Our target is a HicA family toxin from a type II toxin-antitoxin system of a Chloroflexota bacterium.

Here is its sequence: MDQPIRYRALLELVPHYGVFEDPRRGKGSERLWIRQLPDGSKRSIPVTCHHTGDVVGVGLVKAIRRRLLLTEKDGVPDEEFYARK

And here is the starting nanobody, with both chains numbered sequentially: QVQLVESGGGLVQPGGSLRLSCAASGFTFDDFTMGWYRQAPGKQRELVARFITDVGTSYADSVKGRFTISGDNAKNTVYLQMNSLKPEDTAVYYCNALPDVISAGSSDYDYWGQGTQVTVSS

The predicted pose of the binder on its target:
């Protein structure tokens, strides 16, 4: 079951799955998250963040996981995803 | 191949309304995140409204309750209804399309229209 999570915590866990912020977007509140897939293609989702301590709500967490292929259906159990530190 | 064409901008008095259109070609909406951005002189481009399929819409705080993003999949067109316009809304408004899947080897992630000017002044 997806749950809200602080932006900083989410940003620290997603690199384990090959997710990064596009460096060309700069440091504004609008970020672009990219996941490089094994076949060389990429998945993307825009993410808004004003402060790294902001809470990313369940809806956006679900969207991030779905768009970047990080759901249970994609092979990433909820317990595993949220257990990262 | 992918084209975004904005229209509907213009000069309007404070309190007025405008409806912007973004006609898209070369893709289908199911594969993209669509959004409206704006850039005022001397400022950075900022998000105004975004629609993500299966997630919903989001708005900048400065436009909440006044602006509405919508789409017509049959026409491959995204709209921005702008009500209760203020001088602070004066900017060039851009349509953006971000593909869900970026091809291997591509260095460009999203597509932008050329923009449409909105000027709110008495």
């Amino acid at each position: 079951m997806d749950q809200p999570i602080r932006y900083r915590a989410l940003l620290e866990l997603v690199p384990h799955y090959g997710v990064f912020e596009d460096p060309r977007r700069g440091k504004g509140s609008e970020r672009l998250w990219i996941r490089q897939l094994p076949d060389g293609s990429k998945r993307s989702i825009p993410v808004t963040c004003h402060h790294t301590g902001d809470v990313v709500g369940v809806g956006l967490v679900k969207a991030i996981r779905r768009r970047l292929l990080l759901t249970e259906k994609d092979g990433v159990p909820d317990e595993e995803f949220y257990a990262r530190k | 191949q992918v084209q975004l064409v904005e229209s509907g901008g213009g000069l309007v008095q404070p309190g007025g309304s405008l409806r912007l259109s973004c006609a898209a070609s070369g893709f289908t909406f199911d594969d993209f995140t669509m959004g409206w951005y704006r850039q005022a002189p001397g400022k950075q481009r900022e998000l105004v409204a975004r629609f993500i399929t299966d997630v919903g819409t989001s708005y900048a705080d400065s436009v909440k309750g006044r602006f509405t993003i919508s789409g017509d999949n049959a026409k491959n067109t995204v709209y921005l209804q702008m009500n209760s316009l203020k001088p602070e809304d004066t900017a060039v408004y851009y349509c953006n399309a971000l593909p869900d899947v970026i091809s291997a080897g591509s260095s460009d992630y999203d597509y932008w229209g050329q923009g449409t000017q909105v000027t709110v002044s008495s």

All the structures and outcomes you will meet were computed, so statements about binding reflect the predicted quality of an interface and have not been tested by experiment.

We begin in the binder's CDR3, with I102D and D108Q. This variant was predicted to weaken binding. I102 had paired its backbone with target K42 and rested its side chain against that lysine, while D108 had no steady partner. Afterwards the model could not place the binder with confidence. Aspartate pairs poorly in strands and may have disturbed that arrangement, though either edit could be responsible.

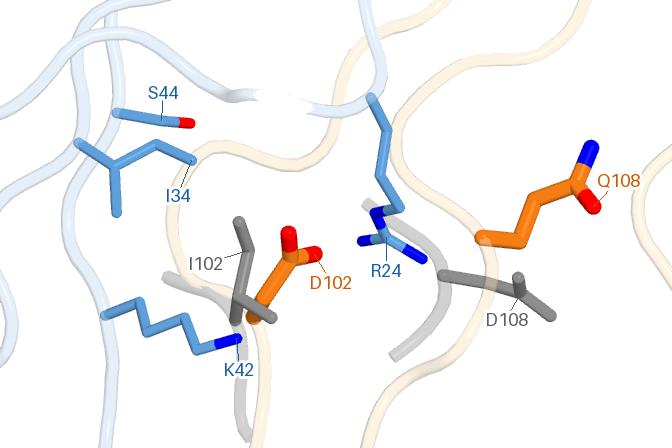
I102D and D108Q near target R24, I34, K42 and S44, with old side chains in gray, new ones in orange and target residues in blue. Dashes in these pictures mark polar contacts in a single prediction; some don't hold up in repeat predictions, and the text doesn't count them.

Next came R50I in CDR2 with V101R in CDR3. The predicted effect was negative. Binder R50 had formed a salt bridge with target E30, hydrogen bonded to T48 and touched P46, and V101 had leaned on target R43. No reliable pose emerged. Putting an arginine beside R43 could cause repulsion, but we cannot separate that from the change at 50.

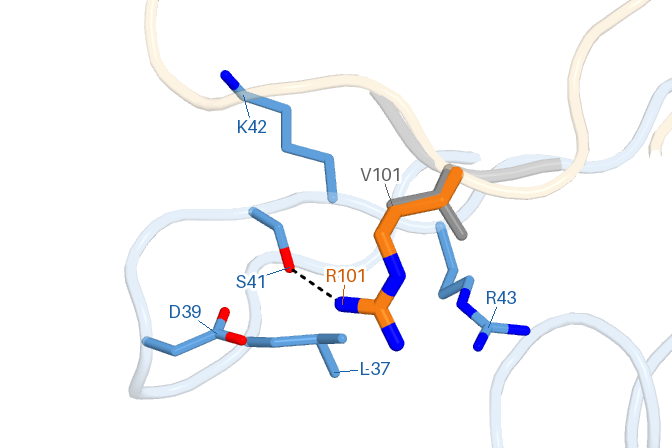
V101R beside target S41, K42 and R43.

With S107Y and Y109K, both in CDR3, the nanobody was less likely to bind, by the model. S107 had used its backbone to hydrogen bond to target R24. The Y109 ring had covered target D22, L32, I34 and K42. The variant's placement was uncertain, but a lysine would plausibly cover that patch poorly while adding positive charge near K42 and R24.

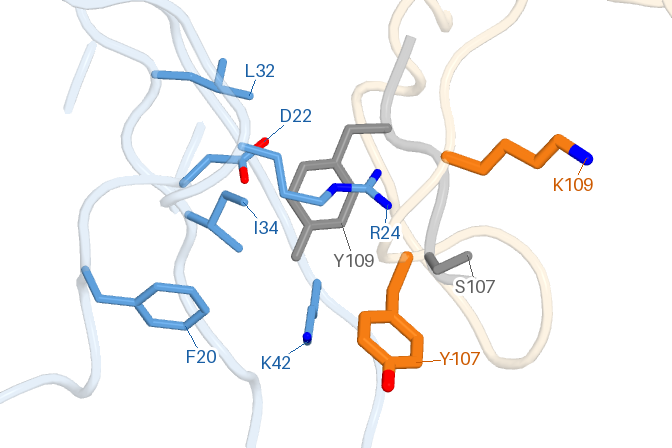
Y109K and S107Y with target D22, R24, L32, I34 and K42.

The following variant paired T33W in CDR1 with R50I, and was expected to reduce affinity. Both original residues had touched target P46, and T33 had also hydrogen bonded to R67 on the target's helix. The model found no convincing arrangement. Tryptophan may be too large for the space beside P46, although R50I clouds that reading.

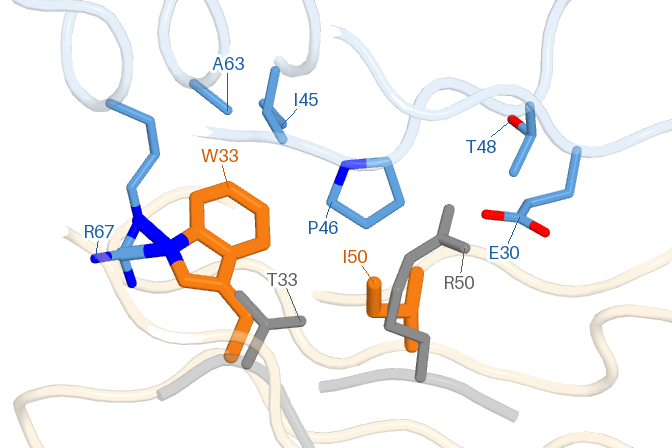
T33W and R50I around target E30, P46, T48 and R67.

Back in CDR3, I102V with S106G left predicted binding about the same. Valine kept the backbone pairing with target K42 but lost the side-chain packing, and glycine gave up serine's faint touch on that residue. Binder D108 gained salt bridges to target R24 and K42, while binder T33, S107 and Y109 lost contacts with R67, R24 and D22, respectively. Gains and losses may have cancelled, and the starting design remained the parent sequence.

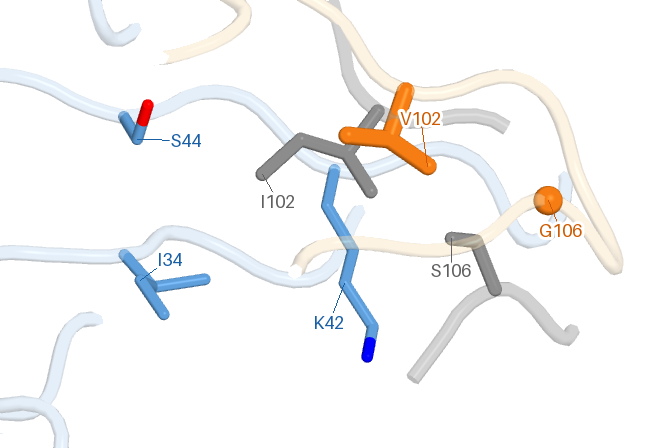
I102V and S106G near target I34, K42 and S44.

What about V101I and S107N? The predicted effect was neutral. Isoleucine lay against target R43 as valine had, and asparagine kept the backbone hydrogen bond to target R24. That makes chemical sense: both valine and isoleucine can rest on an arginine's aliphatic stem, and a backbone bond needs no particular side chain.

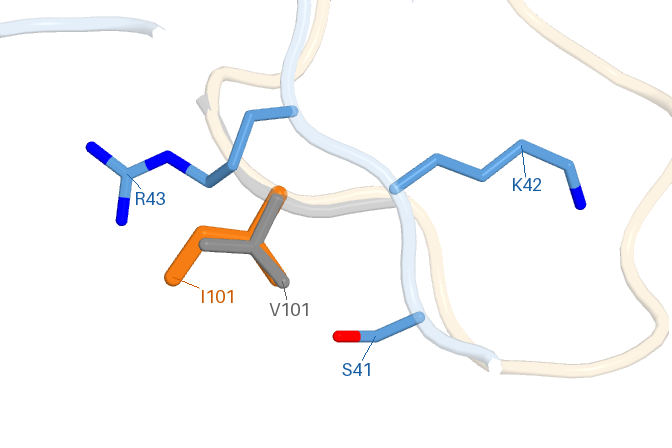
V101I alongside target S41, K42 and R43.

Then D108E and Y109E were made together, with little change in expected affinity. At 109, the ring's broad packing shrank to a light brush with target R25, and binder S107 lost its bond to R24. However, E108 formed salt bridges with target R24 and K42 and a backbone hydrogen bond to R25, despite sitting near the like-charged D22. Charge pairing seems to have compensated for the lost packing.

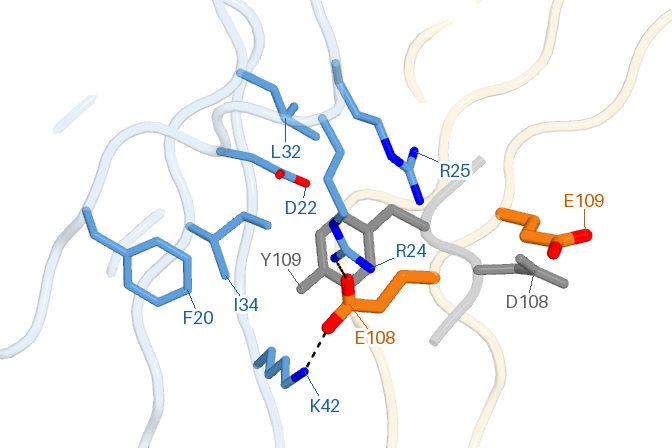
Y109E and D108E among target D22, R24, R25, L32, I34 and K42.

For S107F with Y109W, the model judged binding about as likely as before. F107 kept the backbone bond to target R24. W109 covered the same patch as tyrosine, extended onto R24 and hydrogen bonded to target D22. Larger rings therefore fitted, though the added contacts brought no clear gain. This also suggests that lysine was the more troublesome half of the earlier S107Y and Y109K pair.

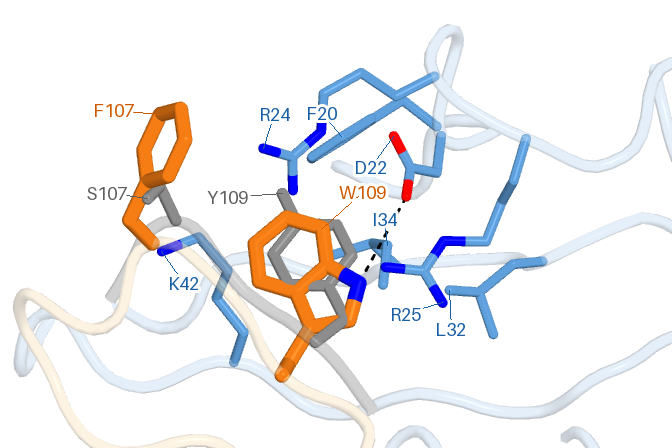
Y109W and S107F with target D22, R24, L32, I34 and K42.

P99E and V101P, again in CDR3, were predicted to weaken binding. The backbone of P99 had hydrogen bonded to target S44, and V101 had packed against R43. The new complex could not be modelled confidently. Removing one proline and adding another changes how a loop can bend, which may have pulled this stretch off the target's strand.

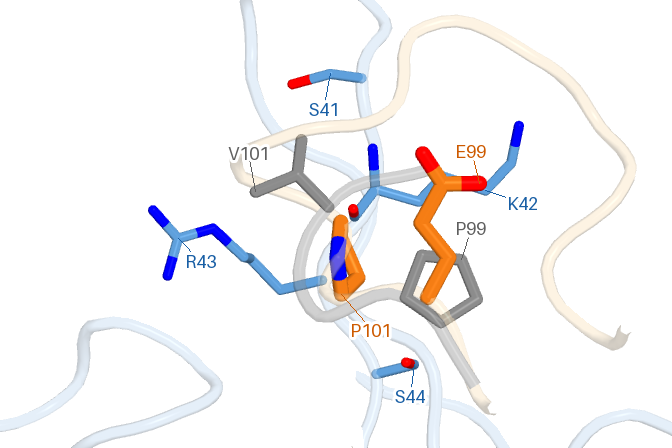
V101P and P99E laid onto the parent sequence's pose, beside target S41, K42, R43 and S44.

Further along that loop, Y109S with D110T had a negative predicted effect. These edits removed the ring lying over target L32 and I34, along with the acid that paired with target R25. No dependable pose remained. Unlike the double glutamate variant, this one offered no obvious compensation for losing the tyrosine.

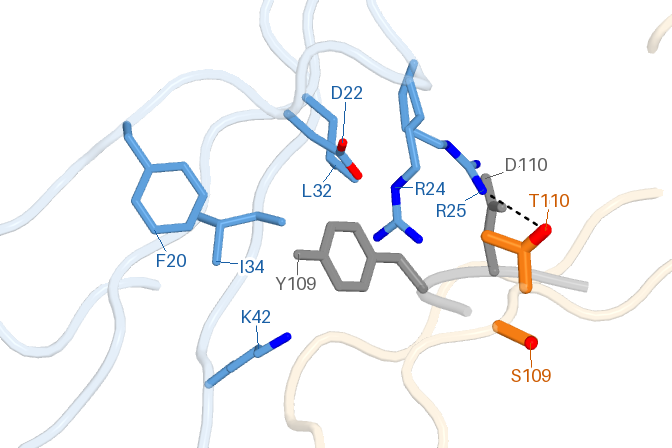
Y109S and D110T near target R24, R25, L32, I34 and K42.

Now take I52E in CDR2 and S106R in CDR3. By the model, this variant was less likely to bind. I52 had only grazed target R67, and S106 had only grazed K42. The variant had no well-defined placement, and such faint original contacts do not explain why. Repulsion between the new arginine and target K42 is one possibility.

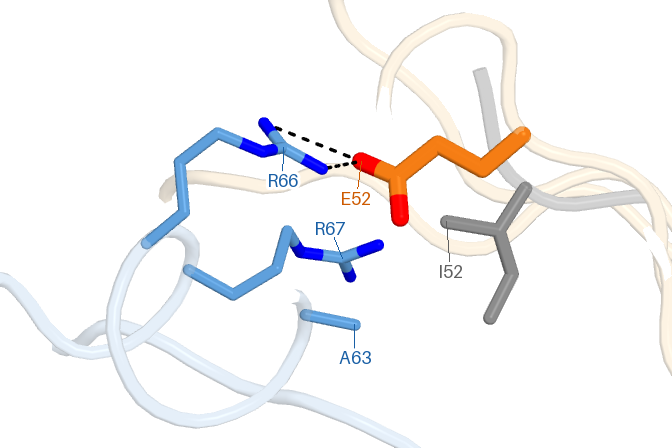
I52E facing target A63, R66 and R67.

Combining R50I with Y109P was expected to lower affinity. It took away arginine's polar contacts with target E30 and T48 and tyrosine's cover over L32 and I34, leaving the pose unresolved. Proline might also have distorted CDR3. R50I had now appeared in several unfavorable variants, but never alone.

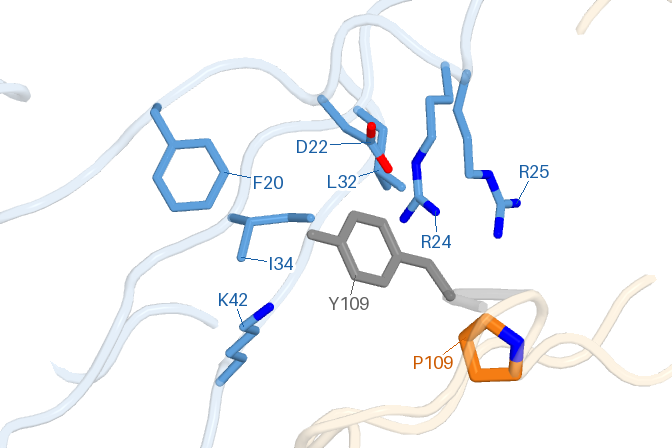
Y109P with target D22, L32, I34 and K42.

For D54F in CDR2 with D100P in CDR3, the predicted effect was negative. D54 had rested against target R66. D100 had paired backbones with target S44, and had packed and formed a salt bridge with R67. The model did not settle on a pose. Proline lacks the amide hydrogen used in strand pairing, and losing acids beside an arginine-rich helix may have added to the cost.

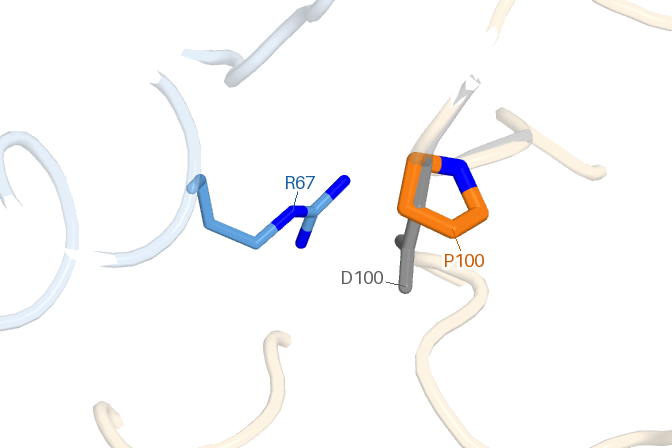
D100P next to target R67.

The CDR3 edits A104Q and Y109L were predicted to make binding weaker. A104 had sat close against target G40, where glutamine might be crowded. Leucine would keep the hydrophobic character of Y109, but not its flat face or its hydroxyl. With no trustworthy structure for the variant, both explanations remain guesses.

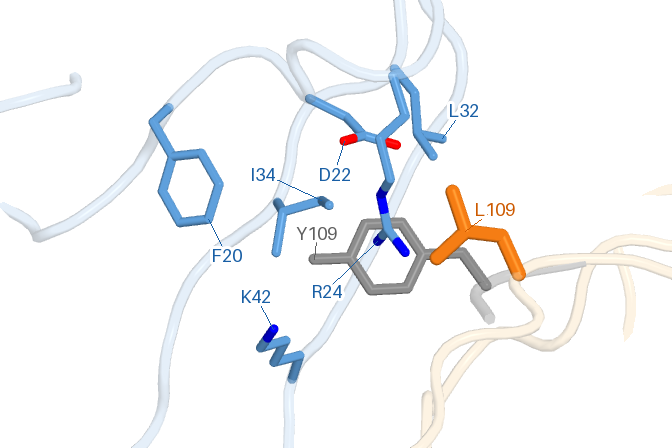
Y109L near target D22, L32, I34 and K42.

Next, R50L was combined with D110E. This variant was predicted to strengthen binding, and it became the parent sequence. Leucine kept the packing on target P46 while giving up the bonds to E30 and T48. E110 kept the salt bridge to target R25 and also packed against it, although it lay near the acidic D22. In the binder's framework, Y37 gained packing and a hydrogen bond with R25, and Q44 met target G28. Binder P99 and D100 lost their backbone bonds to target S44.

Glutamate's extra reach may have let the binder settle differently. Notice also that arginine at 50 was dispensable, so the earlier R50I results may reflect isoleucine's branching or the accompanying edits.

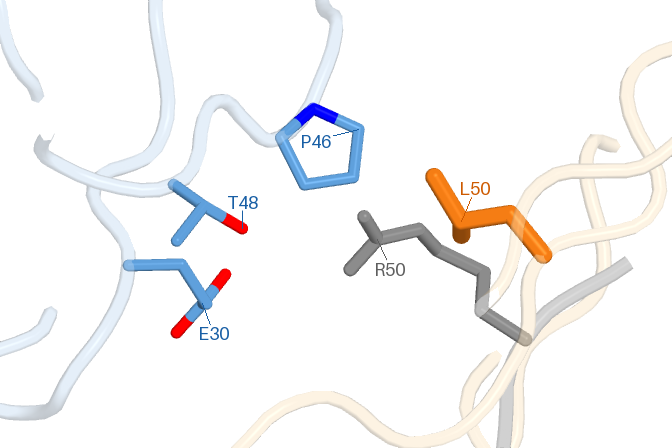
R50L beside target E30, P46 and T48.

On that background came L50R and T57P, both in CDR2. They were expected to enhance affinity, and both were carried forward. The restored arginine packed on target P46 and hydrogen bonded to its backbone. Position 57 had no steady contact before or after, so any contribution from proline was probably indirect, perhaps through stiffening the loop. Binder Y109 gained packing on target F20, and E110 on L32, while binder Y37, Q44 and V55 lost packing on R25, G28 and R66, respectively. With arginine back, the parent sequence differed from the start only by T57P and D110E.

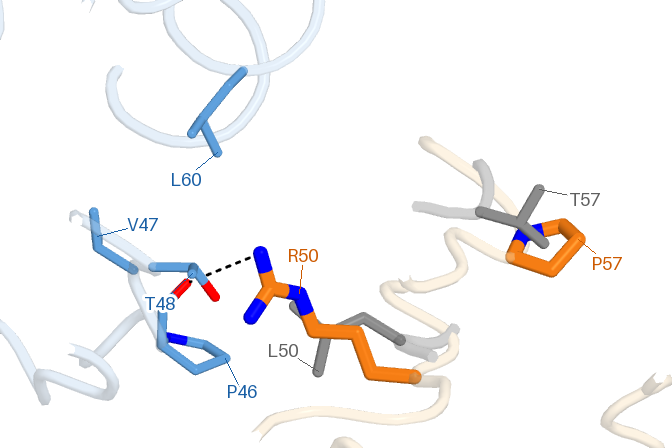
L50R and T57P near target P46, V47, T48 and L60.

Then we have T33A in CDR1 with D100T in CDR3. The nanobody was more likely to bind, by the model, and this became the new parent sequence. Alanine traded threonine's hydrogen bond to target R67 for packing on P46. T100 gave up aspartate's salt bridge, but it hydrogen bonded to R67, packed against it and restored backbone pairing with target S44. Threonine favors strands, which may explain that recovery, though neither edit was tested alone.

Around target E30, binder Y37 switched from packing to hydrogen bonding, and binder L47 switched from a backbone bond to packing. Binder R50 came near the like-charged R25, and Y109 left target F20.

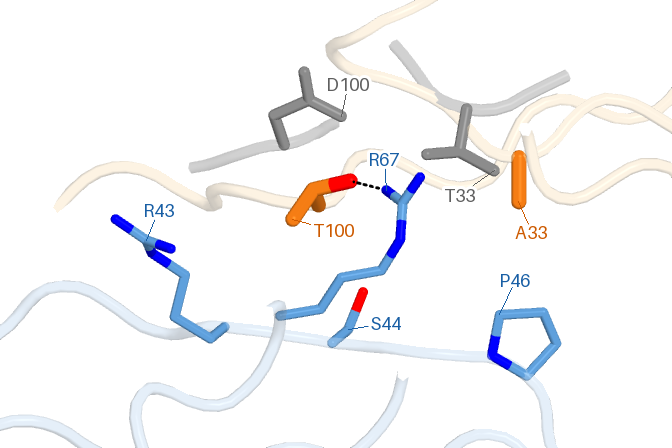
D100T and T33A with target R43, S44, P46 and R67.

D54G in CDR2 with P99I in CDR3 had a negative predicted effect. In the parent sequence, D54 formed salt bridges with target R66 and R67, whereas glycine made no lasting contact. I99 kept proline's backbone bond to target S44. Binder T53 gained a backbone bond to R67, T100 packed on S44, and Y109 gained a hydrogen bond to D22 while losing its packing on K42. The missing salt bridges are the likeliest cause, though a looser CDR3 could have contributed.

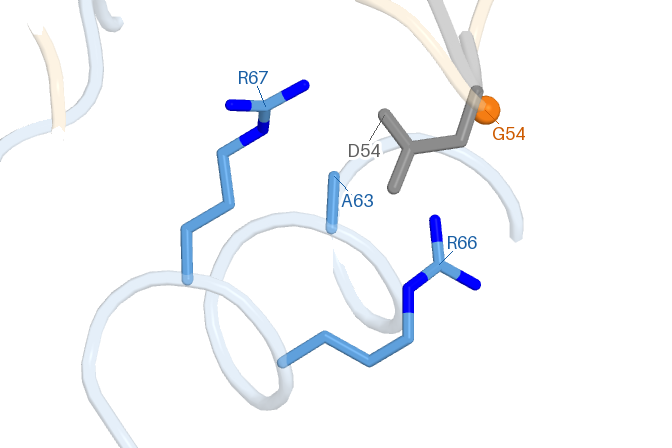
D54G opposite target A63, R66 and R67.

With T100S and Y109H, both in CDR3, expected affinity was essentially unchanged, and the parent sequence stayed. Serine kept the backbone pairing with target S44 but lost the contacts with R67. Histidine still packed on target I34, and it hydrogen bonded to D22, R24 and K42 where tyrosine had packed against them. Those polar contacts may have offset the losses.

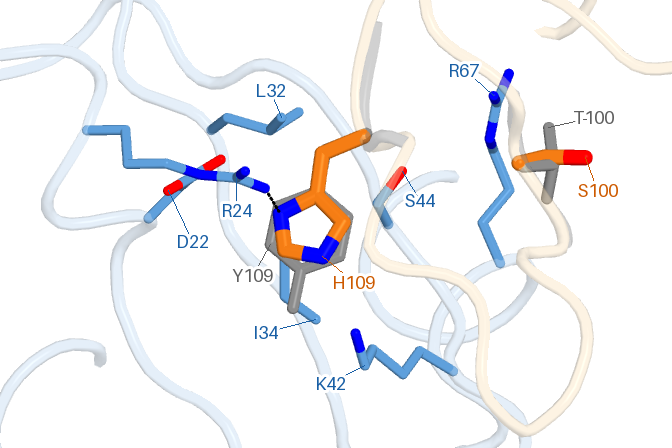
Y109H and T100S with target D22, R24, I34, K42, S44 and R67.

The best design overall therefore carried T33A, T57P, D100T and D110E. It was predicted to bind far better than the starting nanobody, although confidence in its interface was only moderate.

Here is that design: QVQLVESGGGLVQPGGSLRLSCAASGFTFDDFAMGWYRQAPGKQRELVARFITDVGPSYADSVKGRFTISGDNAKNTVYLQMNSLKPEDTAVYYCNALPTVISAGSSDYEYWGQGTQVTVSS

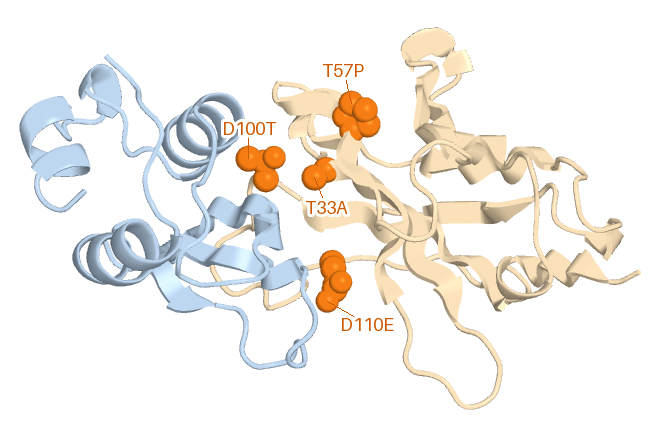
The whole final complex, with the target in pale blue, the binder in pale orange and the side chains that differ from the start as orange spheres.

So what does this target want from a binder? Bearing in mind that every edit came with a partner, the predictions favor a CDR3 that runs along the target's strand from K42 to S44, bonded through the backbone at binder positions 99, 100 and 102. They favor threonine or serine at 100, valine or isoleucine at 101 and 102, and the original alanine at 104 against target G40. Around target P46, the best design placed alanine at 33, isoleucine at 52, leucine at 98 and arginine at 50, where leucine was also tolerated.

The predictions also favor acids facing the target's arginines: aspartate at binder 54 for R66 and R67, and glutamate at 110 for R25, which framework Y37 helped to hold along with target E30. At binder 109, tyrosine, tryptophan or histidine suited the patch around target I34 and K42, while glutamate held level when accompanied by D108E. Position 107, which bonded through its backbone, accepted varied side chains.

What the predictions suggest avoiding is proline at binder 100, 101 or 109, new positive charges near target K42 and R43, extra bulk at 33 or 104, isoleucine at 50, and removing the acid at 54 or the ring at 109 with nothing to replace their contacts.